Interviewer: A lone tryptophan sits in this site on the target, a DNA-binding XRE family transcriptional regulator from Arcicella.

The target sequence is MNNIEETATKLRRIREIFGYSQEYVAERMGISQPAYWQKENGKRVPSDVRFQQIAELYSLSMEDLKFGELNTVLIKVHEIQIEILKKKMG

The starting minibinder is MTLRELIALLEEIVEDHEPPEGMPPDPMTELMPPEERPTPAERRRISERHRRIAAAGRRALARARRLAQ

Here is the predicted structure of the unmutated complex.
């Protein structure tokens, strides 16, 4: 079971690991920065459409993003970053 | 698309295009190289676009809600 604060924390931590600004993520989603800020600060829960956009941005499944335990998801995010680095080196 | 689905979509459009007034600073923006940051003119254009979308959404939402009565 996830709550609004856990979702907000996952979004913030994932974005910070990727090194993205809130402006960049909002632009990629086609929404305003304040709208994204509200999702990342526990003011609004993203709709399923917005969750899907975010999942695609980070190459995560929607299930992991919506329902995944924070530390499990962060491990997956780090694994994704490692794979990106390996491909750049190959 | 049903009328209820249209109303929900318009509500989402309005919410998702709120202008950036009063936003706290984003600390990650300060970590970006300066040439990758939006200029003040670019930020004004982006903000104005979102305001126009939200305003159009509010007008359409008002019309759709009247039809649903």
């Amino acid at each position: 079971m996830n709550n609004i604060e856990e979702t907000a924390t996952k979004l913030r931590r994932i974005r910070e690991i990727f090194g993205y600004s809130q402006e960049y993520v909002a632009e990629r989603m086609g929404i305003s920065q304040p709208a994204y800020w509200q999702k990342e600060n526990g003011k609004r829960v993203p709709s399923d459409v917005r969750f899907q956009q975010i999942a695609e941005l980070y190459s995560l499944s929607m299930e992991d993003l919506k329902f995944g335990e924070l530390n499990t998801v962060l491990i997956k995010v780090h694994e994704i970053q490692i794979e990106i680095l390996k491909k750049k080196m190959g | 698309m049903t009328l209820r689905e249209l109303i929900a979509l318009l509500e989402e459009i309005v919410e998702d295009h709120e202008p950036p007034e009063g936003m706290p600073p984003d600390p990650m923006t300060e970590l970006m190289p300066p040439e990758e940051r939006p200029t003040p003119a670019e930020r004004r254009r982006i903000s104005e676009r979102h305001r126009r979308i939200a305003a159009a959404g509010r007008r359409a939402l008002a019309r759709a809600r009247r039809l649903a009565q």

What are the comparisons based on?

Designer: The structures are computed, and every binding outcome is a computational prediction rather than an experimental measurement. Each design is built from the best so far, the working design, and replaces it only by ranking higher.

Interviewer: In the binder's second helix, H50 rests against target I31 and S32. What does H50Y do?

Designer: It ranks lower, and no reliable bound arrangement emerges. The larger ring may fit poorly there.

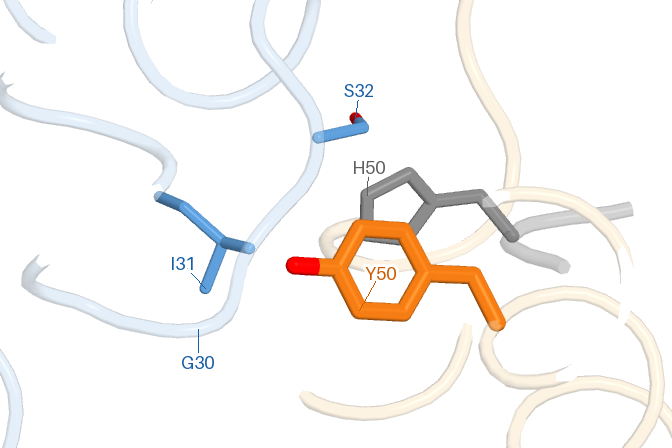
H50Y beside target G30, I31 and S32, with the old side chain gray, the new one orange and target residues blue. Dashes in these pictures mark polar contacts in a single prediction; the description keeps to bonds found in a majority of the models.

Interviewer: And D16E, in the first helix? The aspartate touches target I31, hydrogen-bonds with S32 and forms salt bridges to K39 and R50.

Designer: It is predicted to be tolerated, without gain, so D16 stays. Glutamate keeps those contacts and adds target A35, suggesting that charge matters more than length.

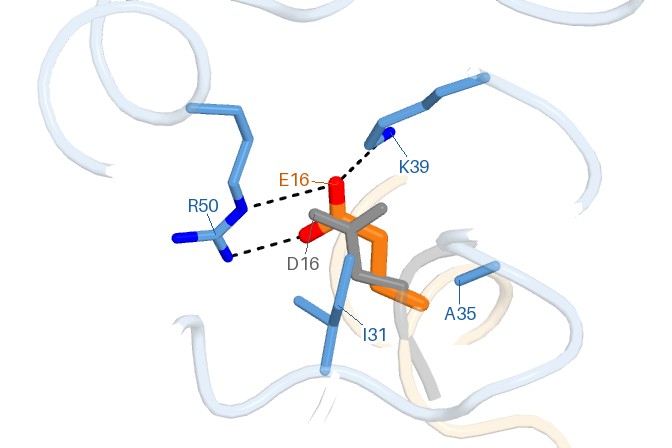
D16E with target I31, A35, K39 and R50.

Interviewer: Binder H17, next door, only grazes target G30, I31 and S32. How does H17T fare?

Designer: The calculation disfavors it and cannot place the binder with confidence. Histidine's light contacts don't explain that.

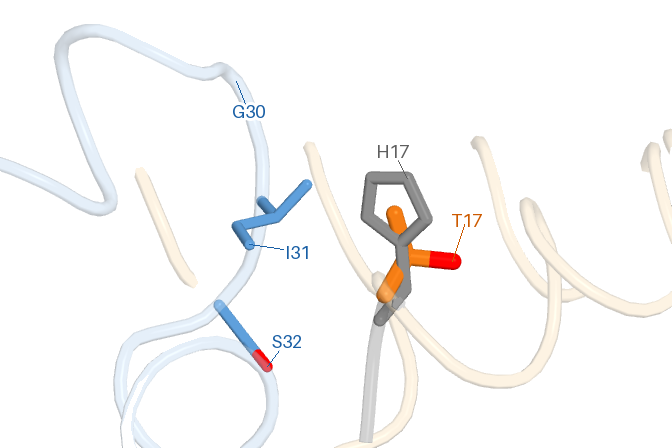
H17T near target G30, I31 and S32.

Interviewer: E18I changes a loop residue whose backbone hydrogen-bonds to target S32. What happens?

Designer: This design is predicted to bind better and becomes the working design. Isoleucine keeps that bond and leans on target P34, though binder D16 loses one bond to S32. Covering the nonpolar proline ring probably helps.

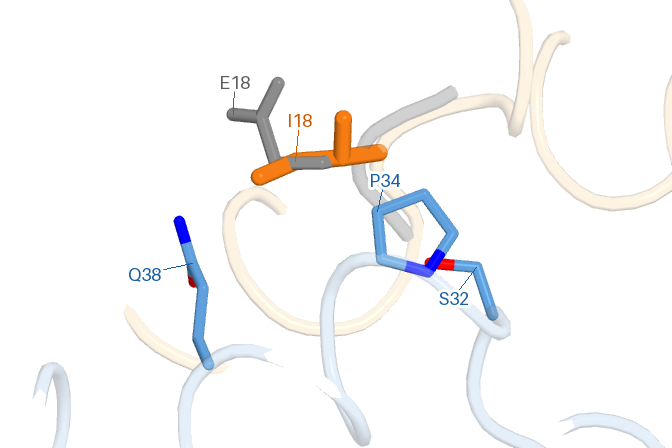
E18I with target S32, P34 and Q38.

Interviewer: What about A68L, at the end of the second helix, where alanine has no lasting target contact?

Designer: The ranking hardly moves, so alanine remains. Leucine makes no lasting contact either, which likely explains it.

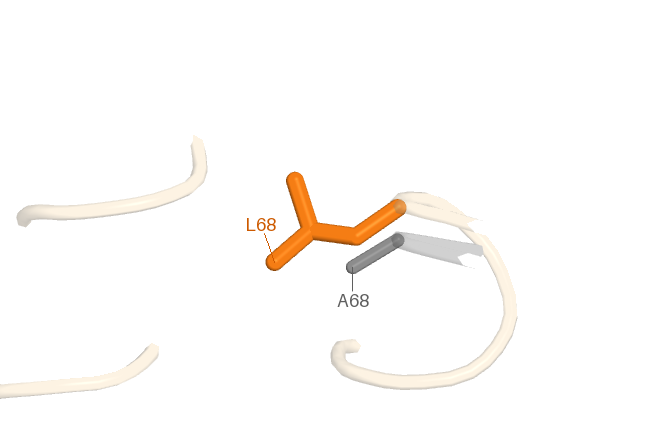
A68L, with no target residue near enough to draw.

Interviewer: In the same helix, I46 just brushes target E27. How about I46R?

Designer: It is predicted to be helpful and is carried forward. Arginine lies against E27 and forms a salt bridge, apparently giving that acid a partner isoleucine cannot be.

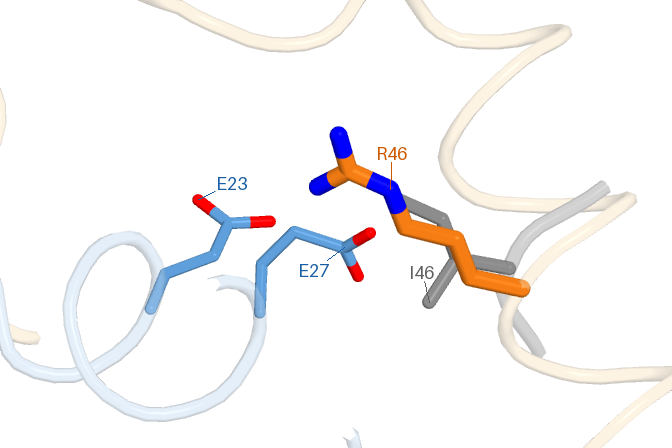
I46R with target E23 and E27.

Interviewer: What does H17Y do where histidine now skims target G30 and S32?

Designer: It ranks far lower, with no dependable placement. Since both a smaller and a larger residue fare worse, histidine may help shape the binder where helix turns into loop.

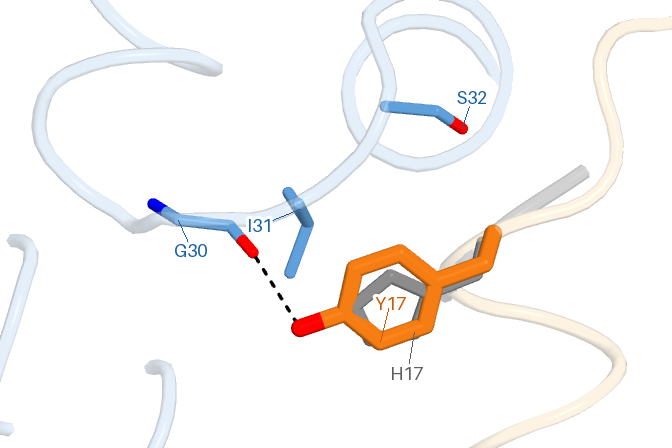
H17Y near target G30, I31 and S32.

Interviewer: Take E12D/R43Y/R46K/R49E. In the first helix, E12 hydrogen-bonds to target S47 and pairs with R50. In the second, R43 and R46 pair with target E23 and E27, while R49 has no steady partner.

Designer: The set is predicted to be very damaging. Binder D12 keeps S47 but loses R50, Y43 loses E23, and K46 keeps its salt bridge without the packing. Binder E49 stays unengaged. Lost charge pairs are a plausible cause, but no single substitution can be blamed.

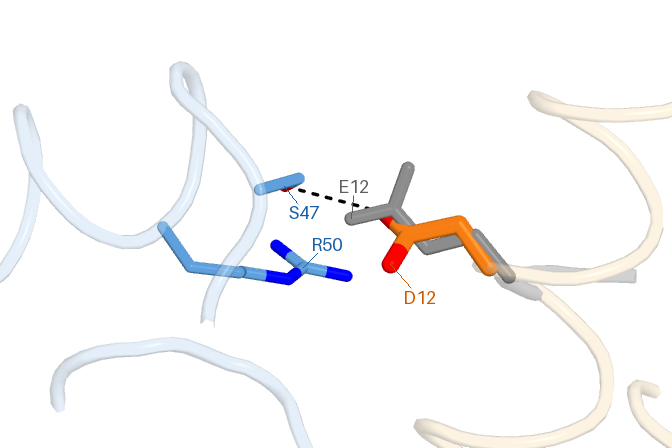
E12D with target S47 and R50.

Interviewer: And P20D/T29A in the loop? The proline sits against target P34, and the threonine barely reaches S21.

Designer: The calculation favors the pair, and both enter the working design. Binder D20 still meets P34 and A29 still grazes S21, so the contacts leave the gain unexplained.

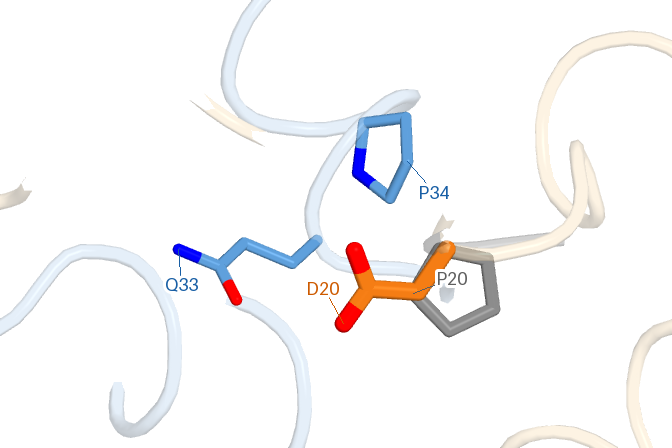
P20D with target Q33 and P34.

Interviewer: Loop residue D26 touches target S21 and Q22 and hydrogen-bonds to the Q22 backbone, while binder E36 skims target Y24. What of D26Q/E36K?

Designer: It is predicted to bind worse. Yet glutamine bonds to the backbone of target Q22 and E23 and touches Q22 and Q33, and lysine settles on target Y24. Losing aspartate's charge or its fit against S21 may matter, though the two substitutions can't be separated.

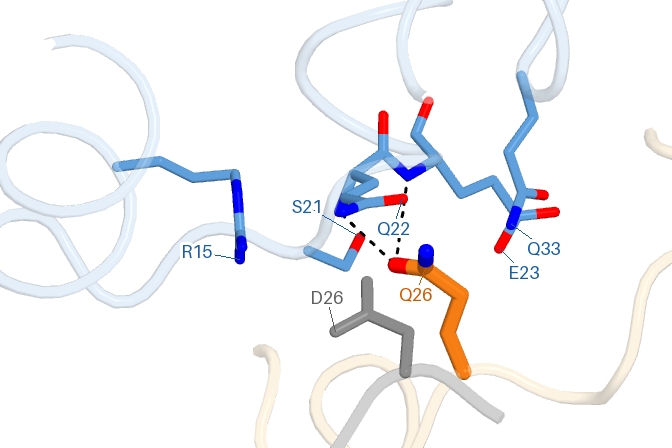
D26Q with target R15, S21, Q22, E23 and Q33.

Interviewer: How about R49K/H50I? Binder R49 now forms a salt bridge with target E27, and H50 still lies on I31 and S32.

Designer: That design ranks lower. Lysine has no steady contact, isoleucine keeps only S32, and binder R46 also loses its bridge to E27. Leaving that acid unpaired may be part of the cost.

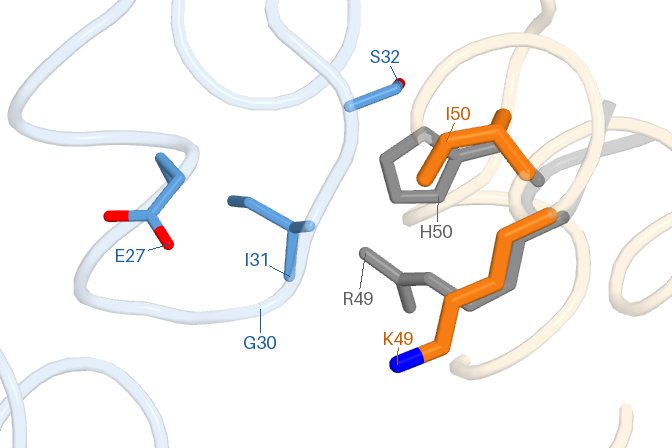
R49K/H50I with target E27, G30, I31 and S32.

Interviewer: What does D26L do alone, replacing the aspartate at target S21 and Q22?

Designer: It is strongly disfavored by the calculation. Leucine meets target W37 instead, while binder M28 loses G19 and S21 and binder M23 loses Q33. A side chain unable to hydrogen-bond to the target backbone probably lets the loop slip.

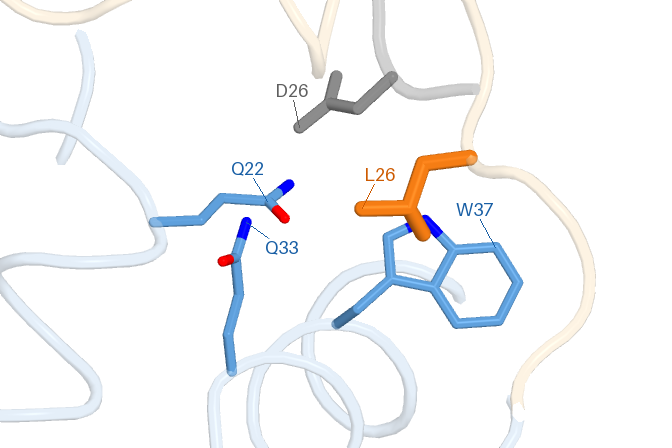
D26L with target Q22, Q33 and W37, the old binder laid onto the new pose.

Interviewer: And M28L, where the loop's methionine covers target G19 and S21?

Designer: It is predicted to be harmless but no better, so it is left out. Leucine also reaches target E16 and Y20, and either nonpolar side chain seems adequate.

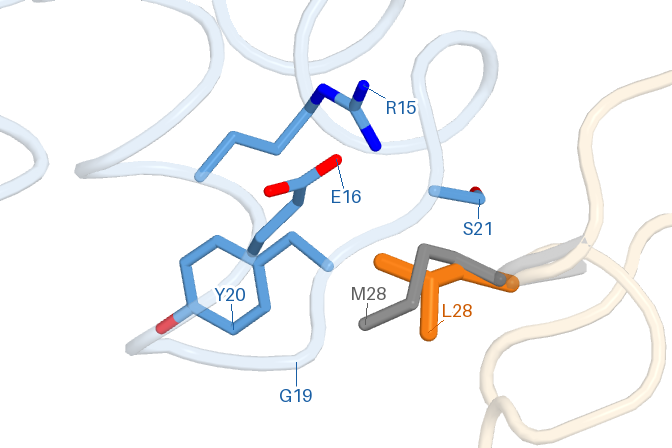
M28L with target R15, E16, G19, Y20 and S21.

Interviewer: Consider E15D/P24Y/M28L/E36M. In the first helix, E15 pairs with target R44. In the loop, P24 grazes target W37, M28 covers G19 and S21, and E36 skims target Y24.

Designer: Together they are predicted to be advantageous, and all four are kept. D15 retains R44. The binder's new Y24 lies against target P34 and W37, which binder M23 gives up, and makes a backbone hydrogen bond to Q33. L28 adds target Y20, and M36 rests on target Y20 and Y24. Better coverage of aromatic rings may be the reason, but the credit belongs to the group.

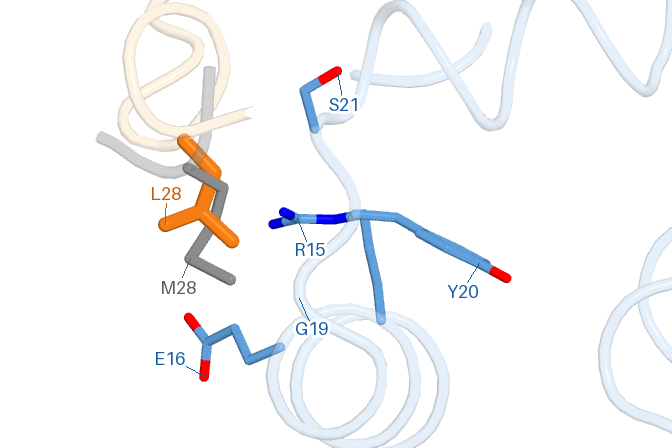
M28L, one of the four substitutions, with target R15, E16, G19, Y20 and S21.

Interviewer: What happens with H50L, at the histidine against target I31 and S32?

Designer: It is predicted to be harmful. Leucine keeps both contacts, but binder R46 loses its salt bridge to target E27, as in the design containing H50I. That loss may outweigh new contacts made by binder D16 and H17.

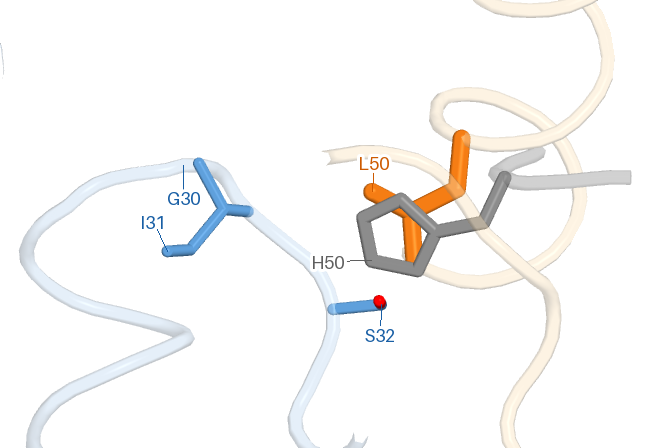
H50L with target G30, I31 and S32.

Interviewer: And S47A in the binder's second helix, where serine has no stable target contact?

Designer: The two designs rank about level, so serine stays. Alanine is equally uninvolved, presumably leaving the interface undisturbed.

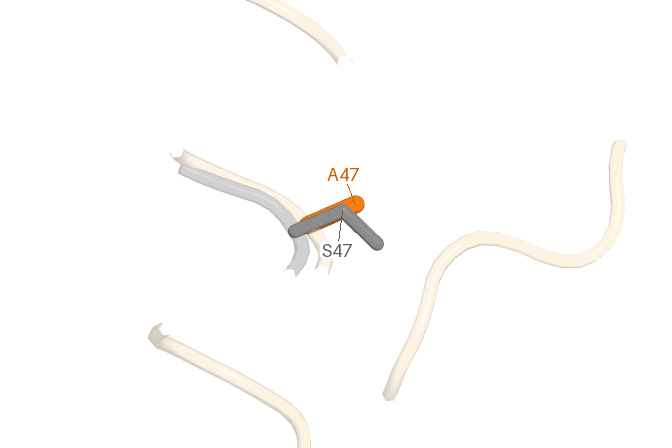
S47A, with no target residue within drawing range.

Interviewer: What about D26P? The aspartate now touches target S21 and Q22 and bonds to the backbone of Q22 and E23, close to E23's own negative charge.

Designer: It is predicted to bind far worse, and the binder's position becomes uncertain. Proline removes the like charge, but its side chain cannot make those bonds, and its rigidity may distort the loop.

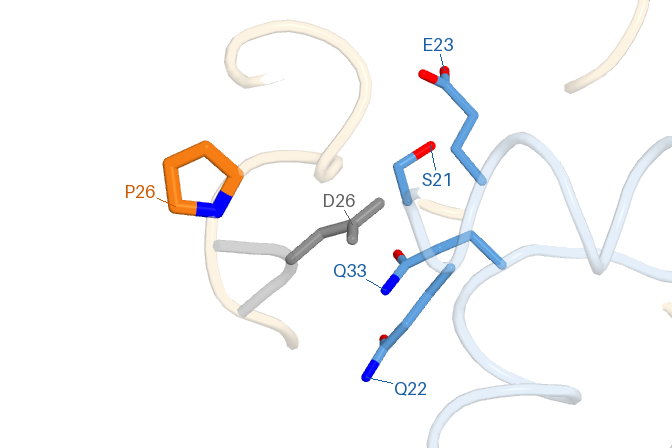
D26P laid onto the earlier design's pose, with target S21, Q22, E23 and Q33.

Interviewer: And I18Q/H50T? The isoleucine touches target P34 and bonds through its backbone to S32, and the histidine lies on I31 and S32.

Designer: The ranking is essentially unchanged, so neither is adopted. Glutamine keeps both contacts and adds a hydrogen bond to target Q38, while threonine only brushes S32. Binder H17 gains a bond to the target's G30 backbone. Gains and losses may cancel.

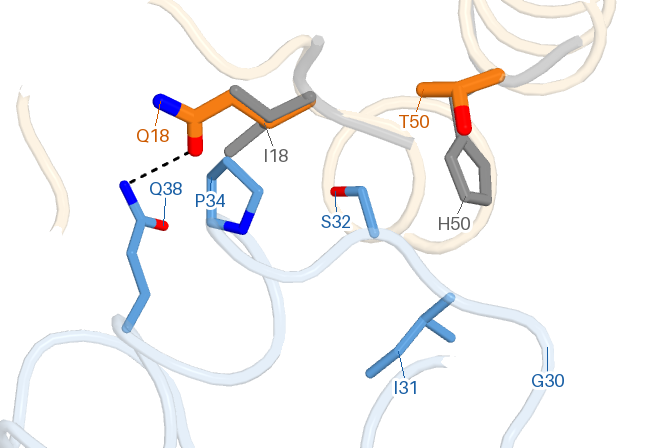
I18Q/H50T with target G30, I31, S32, P34 and Q38.

Interviewer: Which design comes out best overall?

Designer: The one carrying E15D/E18I/P20D/P24Y/M28L/T29A/E36M/I46R. It ranks far higher than the start, and its interface is predicted with confidence.

Its sequence is MTLRELIALLEEIVDDHIPDEGMYPDPLAELMPPEMRPTPAERRRRSERHRRIAAAGRRALARARRLAQ

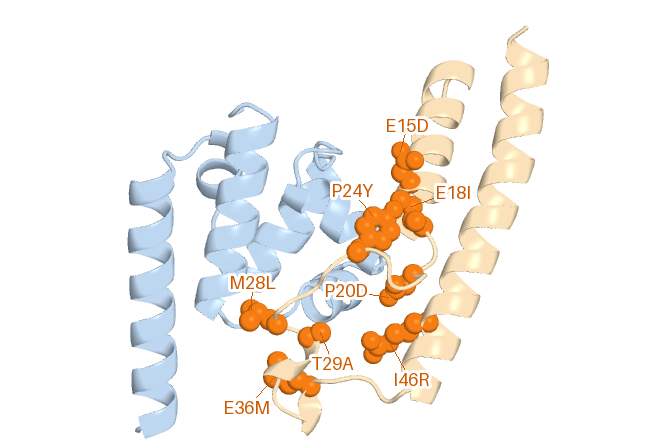
The final complex, target pale blue and binder pale orange, with side chains that differ from the start as orange spheres.

Interviewer: So what does this target want from a binder?

Designer: The predictions favor complementary charges on both helices. On the first, binder E12, D15 and D16 meet target R50, R44 and K39, and either acid serves at position 16. On the second, R43 and R46 meet target E23 and E27.

In the loop, they favor nonpolar or aromatic side chains over the target's rings: binder I18 on P34, binder Y24 on P34 and W37, and L28, M32 and M36 across target Y20 and Y24. Of those, only I18 shows a gain by itself. They also favor aspartate at binder position 26, hydrogen-bonded to the target backbone.

They argue against leucine or proline at that position, replacing binder H17 despite its light contacts, tyrosine or leucine in place of binder H50, and combinations that break the helices' salt bridges.